A serine in a surface loop, met by two helices of the starting binder, marks this site on the FAS1 domain of fasciclin-like arabinogalactan protein ARB_02922 from Arthroderma benhamiae.

Target sequence: LPQSVTATLQAANLTSFQGALQRGNAVSNANDPKDITLFAPRNLGFQRIGTAFENISAEDLGQIANYHIVKGKVLYSPDLTDADHPTYADKDLHISTVDGRSYVNSARVESTNLLVNNGVIHVISDVL

Starting minibinder, 64 residues: DKIKEKIARKLINLYVPILRKLKKKKDDKKYNFYRNSAYKILRAFGFEKPIKKFLRALDEIEKQ

Predicted complex (target, then binder):
């Protein structure tokens, strides 16, 4: 049955984002709220931004990780339609539907509806 | 408003060839930078149709 965000990220081999949550001190925002939608980049998305992560502070990394977490809403795949949603980074992300495909900002949604005990995870192509 | 939307569409026509060339060169870091930069500008204009046109163009580029 559904488990925590962090357990689910580990089981899905989304280890780069799991590490970003941990190093950025953002695990509580993923695991503790009652209702969230989390957009987890695939590991390749982290590779594309290169070595920038080696020098980023934990505080800045945490803000990046928090931007991937929609607060207060559980958006299943049919709910991923044209709209802005608030995040734990205090700025909105934008969801678009184009030709039957969903995007979060300019990142493609690649896999949907990984259920967790406090919401849902969707896998996206790139870091936001 | 019609003028702003027209400017947004011209920005797409500027960025798409750049992104296409960067994709062919397999320069993932510059591709990611220009893709995000173009998206931020289009988002600031606030017109959904140019945003969707841009995302459609990204789809085509990434299939090649």
């Amino acid at each position: 049955l559904p488990q925590s965000v962090t357990a689910t990220l580990q089981a899905a081999n989304l280890t780069s984002f799991q590490g970003a949550l941990q190093r950025g001190n953002a695990v509580s925002n993923a695991n503790d709220p009652k209702d969230i939608t989390l957009f987890a980049p695939r590991n390749l998305g982290f590779q594309r931004i290169g070595t920038a992560f080696e020098n980023i502070s934990a505080e800045d990394l945490g803000q990046i990780a928090n931007y991937h977490i929609v607060k207060g809403k559980v958006l299943y795949s049919p709910d991923l339609t044209d709209a802005d949603h608030p995040t734990y980074a205090d700025k909105d992300l934008h969801i678009s539907t184009v030709d039957g495909r969903s995007y979060v900002n300019s990142a493609r949604v690649e896999s949907t509806n990984l259920l967790v005990n406090n919401g849902v995870i969707h896998v996206i192509s790139d870091v936001l | 408003d019609k003028i702003k939307e027209k400017i947004a569409r011209k920005l797409i026509n500027l960025y798409v060839p750049i992104l296409r060339k960067l994709k062919k060169k397999k320069d993932d870091k510059k591709y990611n930078f220009y893709r995000n930069s173009a998206y931020k500008i289009l988002r600031a204009f606030g017109f959904e149709k140019p945003i969707k046109k841009f995302l459609r163009a990204l789809d085509e580029i990434e299939k090649q």

Every structure here is predicted, and every verdict on binding is computed from those models rather than measured. Each variant carries mutations in the template, the best binder so far.

Problem: Binder Leu55, in helix 3, rests against target Val98, Tyr103 and Ser106. What follows from mutating leucine 55 to valine?

Solution: Predicted binding is weaker, and the model cannot place the binder reliably. Valine is probably too short to reach this partly hydrophobic patch.

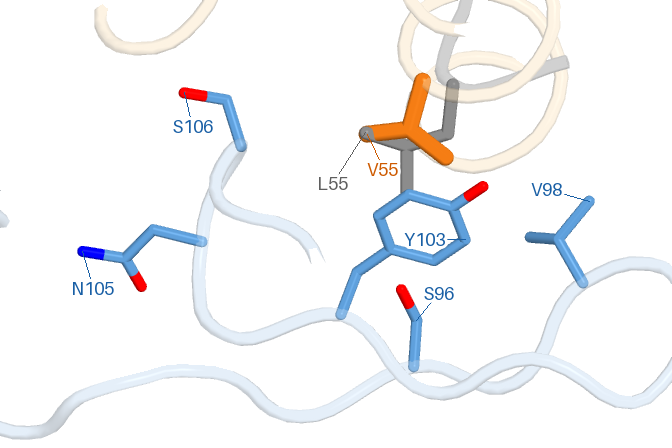
Leucine 55 to valine, with the old side chain gray, the new one orange, and target residues including Val98, Tyr103 and Ser106 blue. Here and below, any dashes link polar atoms that lie close in one sampled model; some don't hold up in repeat predictions, and the text doesn't count them.

Problem: Binder Lys52 forms a salt bridge with target Asp82 and a hydrogen bond to the Thr97 backbone, while binder Arg56 pairs with target Asp99. Both touch target Val98. How do lysine 52 to asparagine and arginine 56 to histidine fare together?

Solution: Predicted affinity falls sharply, leaving no dependable pose. Losing both salt bridges is a plausible cause, though the mutations cannot be judged separately.

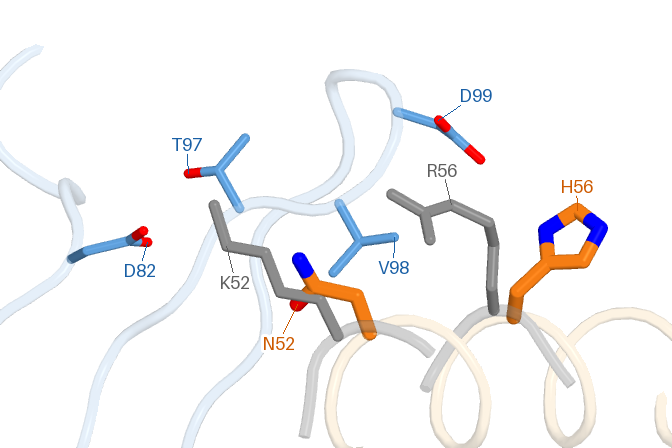
Lysine 52 to asparagine and arginine 56 to histidine, with target Asp82, Thr97, Val98 and Asp99.

Problem: In helix 2, binder Asp28 lies against target Arg48, and binder Tyr39 against target Asn105 and Ser106. What comes of aspartate 28 to glutamate with tyrosine 39 to asparagine?

Solution: The calculation strongly disfavors the pair, and the docking is uncertain. Removing a ring is chemically more drastic than lengthening an acid, but either could be responsible.

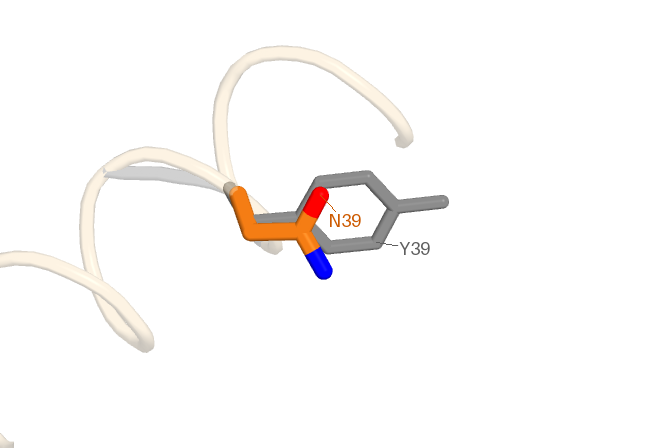
Tyrosine 39 to asparagine, with the template overlaid on the variant's pose.

Problem: Binder Arg35 hydrogen-bonds to target Ser106 and forms a salt bridge with target Asp126. What if arginine 35 to lysine accompanies lysine 52 to threonine, opposite target Asp82?

Solution: The combination is predicted to be very damaging. No convincing complex emerges, perhaps because charge pairs on both helices are disturbed.

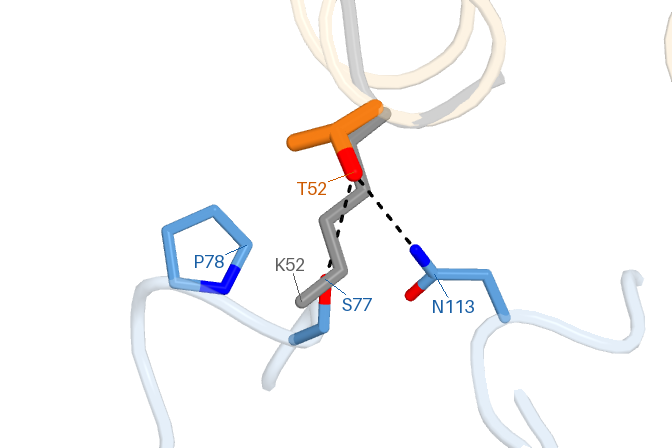
Lysine 52 to threonine in an overlay of the binders, with target Ser77, Pro78 and Asn113.

Problem: What does tyrosine 39 to asparagine do alone, replacing the ring beside target Asn105 and Ser106?

Solution: Predicted binding is much weaker, with no trustworthy placement. This mutation needs no help from position 28 to do harm, presumably because a small amide cannot supply the ring's broad packing surface.

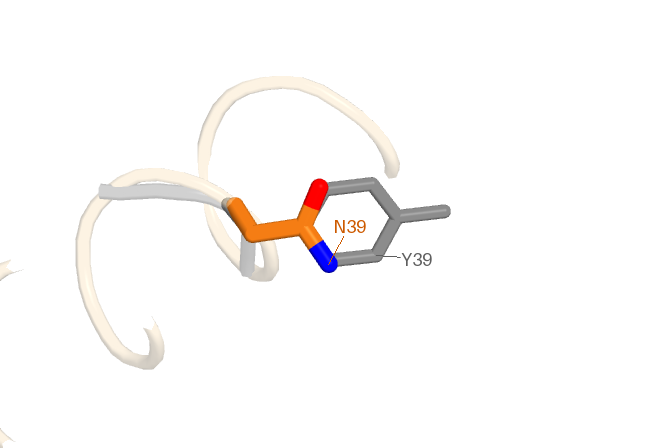
Tyrosine 39 to asparagine, with the two binders superposed.

Problem: Suppose tyrosine 39 to asparagine is joined by lysine 52 to asparagine, changing the partners of target Asn105, Ser106 and Asp82. What results?

Solution: Modelled affinity again drops far below the template's, and the pose is unresolved. The added mutation, which removes a positive charge, offers no evident rescue.

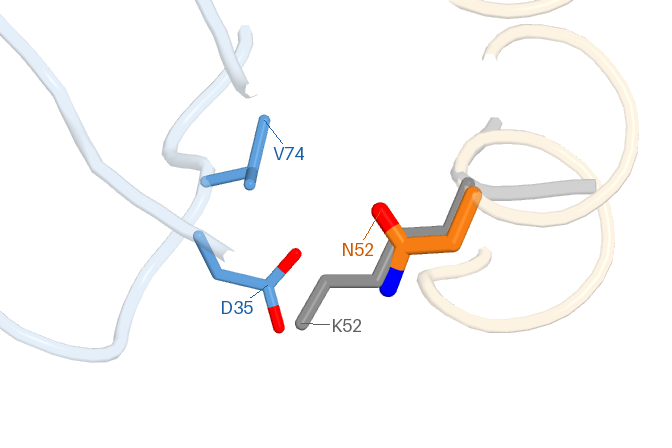
Lysine 52 to asparagine in an overlay of the binders, with target Asp35 and Val74.

Problem: Arginine 35 to lysine keeps the charge facing target Ser106 and Asp126. How does it perform by itself?

Solution: It is heavily disfavored by the calculation, which finds no reliable binding mode. This template may depend on the reach and hydrogen bonding of arginine's guanidinium group as well as its charge.

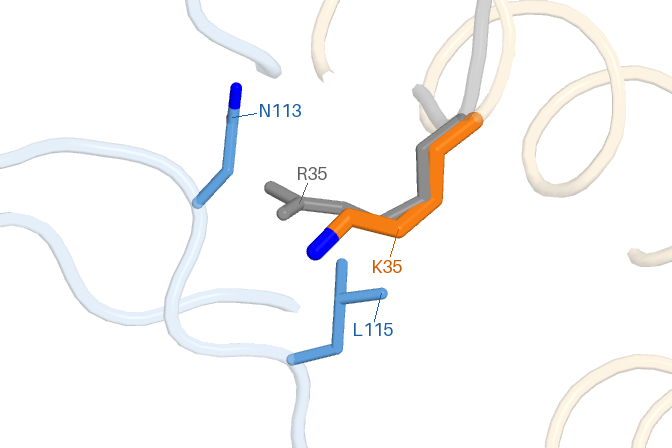
Arginine 35 to lysine in an overlay of the binders, with target Asn113 and Leu115.

Problem: Binder Lys29 only grazes target Arg48, Gly50 and Thr51, and binder Asn32 scarcely reaches target Ile49 and Asp126. What is the effect of lysine 29 to leucine with asparagine 32 to histidine?

Solution: Predicted binding is much stronger, and this variant becomes the template. Leu29 settles against target Ile49, and His32 against target Ile49 and Val127. Together they appear to cover hydrophobic surface that was previously little used.

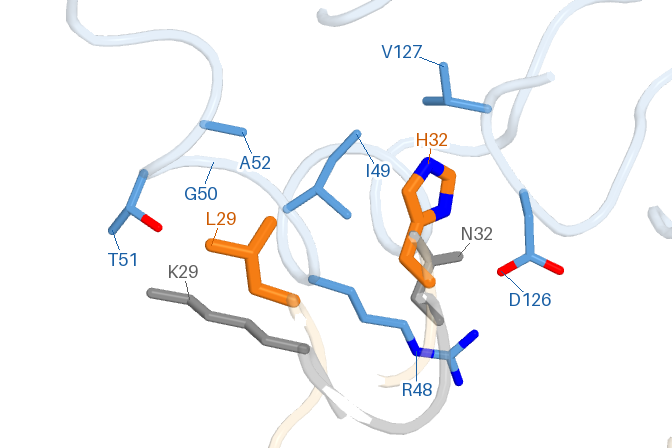
Lysine 29 to leucine and asparagine 32 to histidine, with target Arg48, Ile49, Asp126 and Val127.

Problem: Binder Arg43 forms a salt bridge with target Asp84, hydrogen-bonds to the target's Asp92 backbone and lies along its Leu93 and His94. How does arginine 43 to valine compare?

Solution: Predicted affinity falls. Val43 holds no lasting contact, and binder Glu48 loses its hydrogen bonds to target His94 and Ser96, although binder Asp59 gains contact with target Tyr103. A short nonpolar side chain seems unable to engage this polar patch.

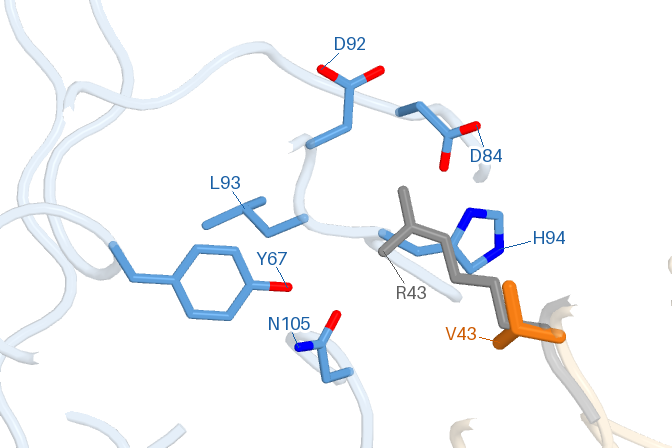
Arginine 43 to valine, with target Asp84, Asp92, Leu93 and His94.

Problem: Binder Asp28 touches target Arg48, and binder Leu55 meets target Val98, Tyr103 and Ser106. What happens with aspartate 28 to arginine plus leucine 55 to histidine?

Solution: Computed binding weakens greatly. Arg28 still touches target Arg48, while His55 keeps target Tyr103 and bonds to the target's Asn105 backbone but leaves Val98 and Ser106. Binder His32 also loses target Ile49. Poorer hydrophobic packing may outweigh the contacts gained, though neither mutation is tested alone.

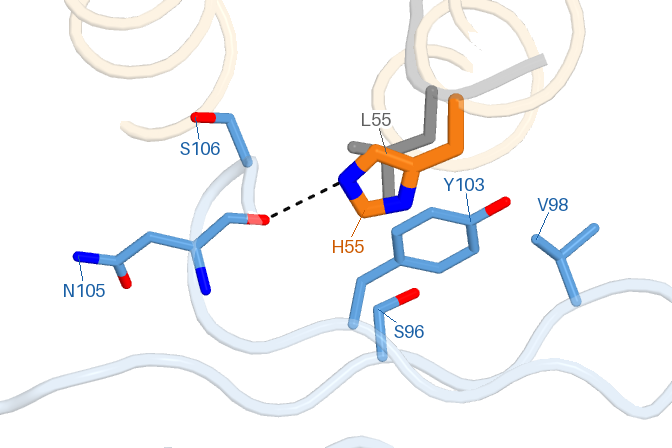
Leucine 55 to histidine, with target Val98, Tyr103, Asn105 and Ser106.

Problem: Binder Phe33 just brushes target Ala52, while binder Arg35 engages target Ser106 and Asp126. How does this template respond to phenylalanine 33 to leucine with arginine 35 to lysine?

Solution: The pair is predicted to be tolerated, with little change, and is not kept. Leu33 has no stable partner. Lys35 loses the hydrogen bond to target Ser106 but retains the packing there and the salt bridge to target Asp126. Possibly binder Leu29 and His32 now steady the complex enough to accommodate lysine, although Leu33 could also play a part.

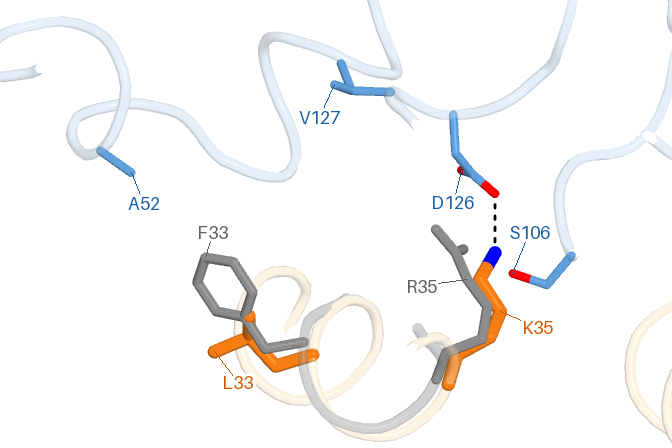
Arginine 35 to lysine and phenylalanine 33 to leucine, with target Ala52, Ser106, Asp126 and Val127.

Problem: Binder His32 sits against target Ile49 and Val127. What does returning histidine 32 to asparagine do while Leu29 stays?

Solution: The reversal is predicted to be damaging. Asn32 hydrogen-bonds to the backbone of target Arg48 but gives up the packing. Histidine therefore contributes in its own right, probably by covering nonpolar surface with its ring.

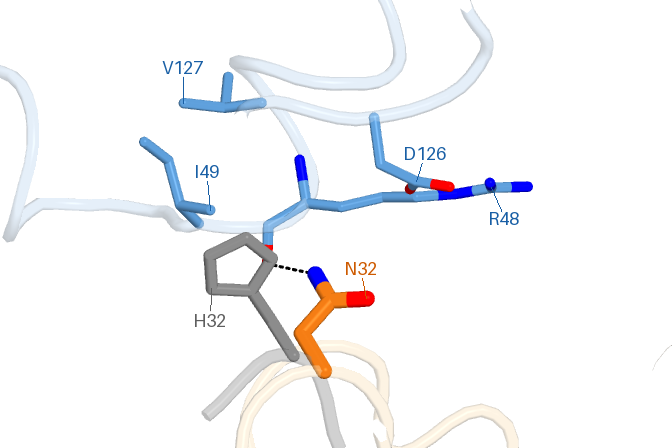
Histidine 32 to asparagine, with target Arg48, Ile49, Asp126 and Val127.

Problem: Binder Arg43 pairs with target Asp84, and binder Leu55 nestles by target Val98 and Tyr103. Where do arginine 43 to asparagine and leucine 55 to tyrosine lead?

Solution: Predicted affinity falls steeply. Asn43 hardly reaches target His94, and binder Glu48 loses its hydrogen bonds. Tyr55 keeps target Val98 and Tyr103 and adds hydrogen bonds to target Ser96 and the Asn105 backbone. The lost salt bridge, tyrosine's bulk or both may be to blame.

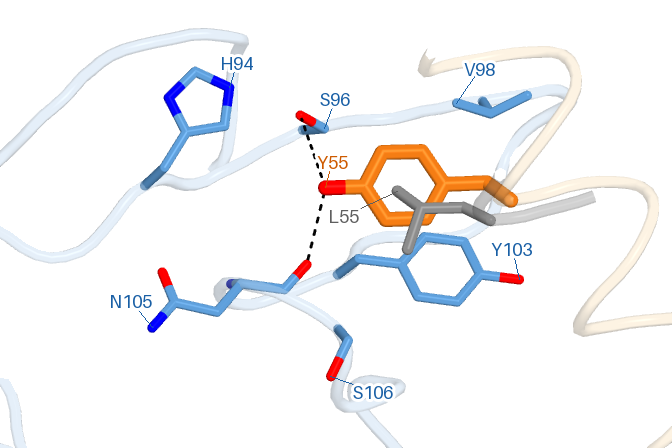
Leucine 55 to tyrosine, with target Ser96, Val98, Tyr103 and Asn105.

Problem: Binder Glu48 hydrogen-bonds to target His94 and Ser96, close to the like charge of target Asp82. What is expected of glutamate 48 to serine?

Solution: Predicted binding is essentially unchanged, so the template stands. Ser48 makes no persistent contact, and relief from repulsion may offset the lost hydrogen bonds.

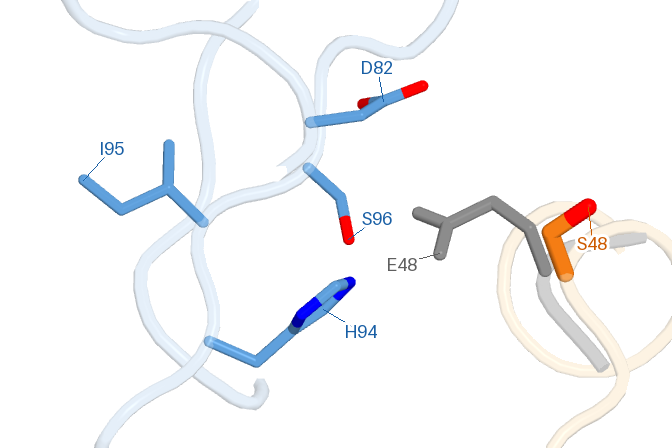
Glutamate 48 to serine, with target Asp82, His94 and Ser96.

Problem: Binder His32 covers target Ile49 and Val127, and binder Tyr39 covers target Asn105 and Ser106. How do histidine 32 to lysine and tyrosine 39 to leucine fare?

Solution: The variant is strongly disfavored by the calculation, and its position on the target is uncertain. Removing both rings probably costs packing, in unknown shares.

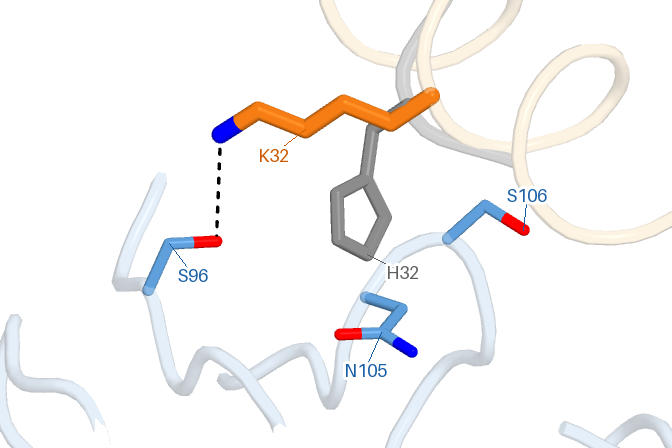
Histidine 32 to lysine in an overlay of the binders, with target Ser96, Asn105 and Ser106.

Problem: Tyrosine 39 to phenylalanine removes the hydroxyl from the ring facing target Asn105 and Ser106. What follows?

Solution: Predicted affinity rises, making this the new template. Phe39 keeps both contacts and adds target His94. The ring seems to be the useful part, and may fit more closely without a polar tip.

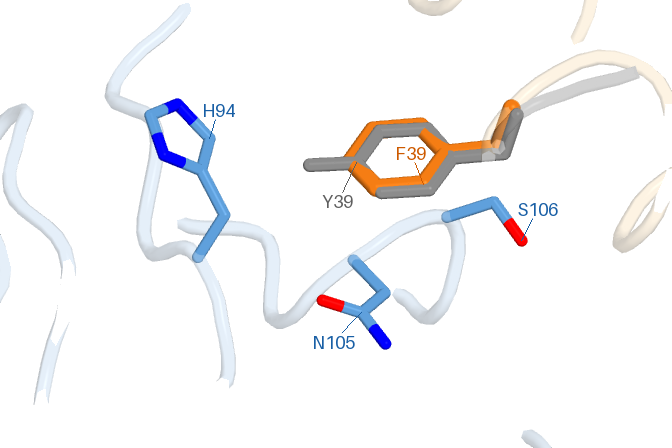
Tyrosine 39 to phenylalanine, with target His94, Asn105 and Ser106.

Problem: Binder Asp28 contacts target Arg48, while binder Arg43 spans target Asp84, Asp92, Leu93 and His94. What comes of aspartate 28 to tyrosine with arginine 43 to histidine?

Solution: The pair is predicted to be slightly advantageous and is carried forward. Tyr28 lies against target Arg48, which is no longer near the like charge of binder Lys23. His43 hydrogen-bonds to target Asp84 and touches target His94, perhaps preserving enough of arginine's role. Neither mutation can be credited alone.

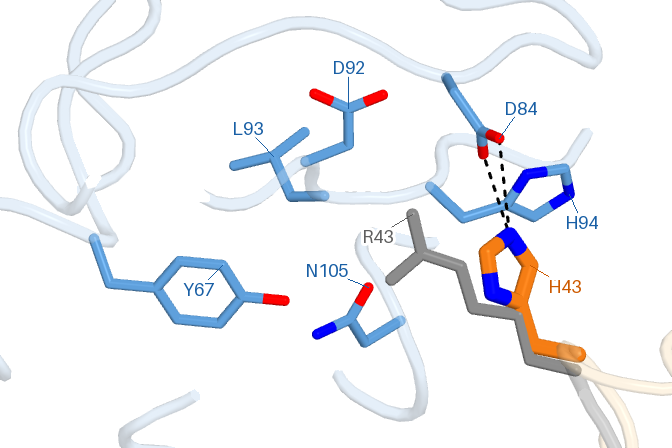
Arginine 43 to histidine, with target Asp84, Asp92, Leu93 and His94.

This last variant is the best overall, with far stronger predicted binding than the start. It carries tyrosine at 28, leucine at 29, histidine at 32, phenylalanine at 39 and histidine at 43.

Final sequence: DKIKEKIARKLINLYVPILRKLKKKKDYLKYHFYRNSAFKILHAFGFEKPIKKFLRALDEIEKQ

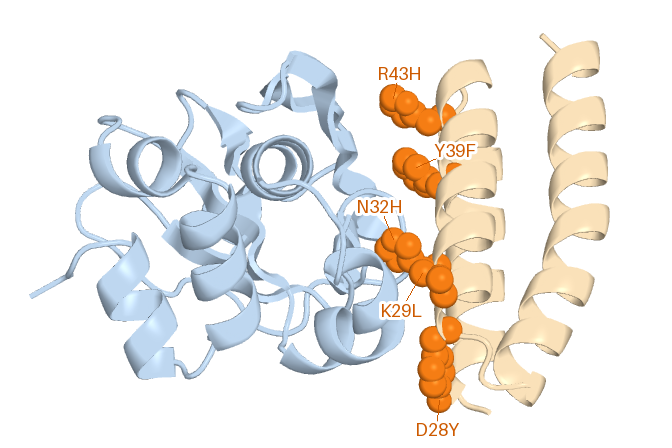
The final complex, with the target pale blue, the binder pale orange and the side chains that differ from the start as orange spheres.

On binder helix 2, the predictions favor covering target Ile49 and Val127 with Leu29 and His32, and placing an aromatic ring at 39, preferably phenylalanine, against target His94, Asn105 and Ser106. Arginine is the safer choice at 35, facing target Ser106 and Asp126. Position 43 appears to need a polar side chain that reaches target Asp84, and tyrosine is acceptable at 28 alongside His43.

On helix 3, they favor leucine at 55 against target Val98 and Tyr103. They also support keeping Lys52 and Arg56 opposite target Asp82 and Asp99, though that evidence comes only from paired mutations. Binder positions 33 and 48 look permissive. The calculations argue against valine at 43 or 55, against asparagine at 32 or 39, and against trading established packing for a new hydrogen bond.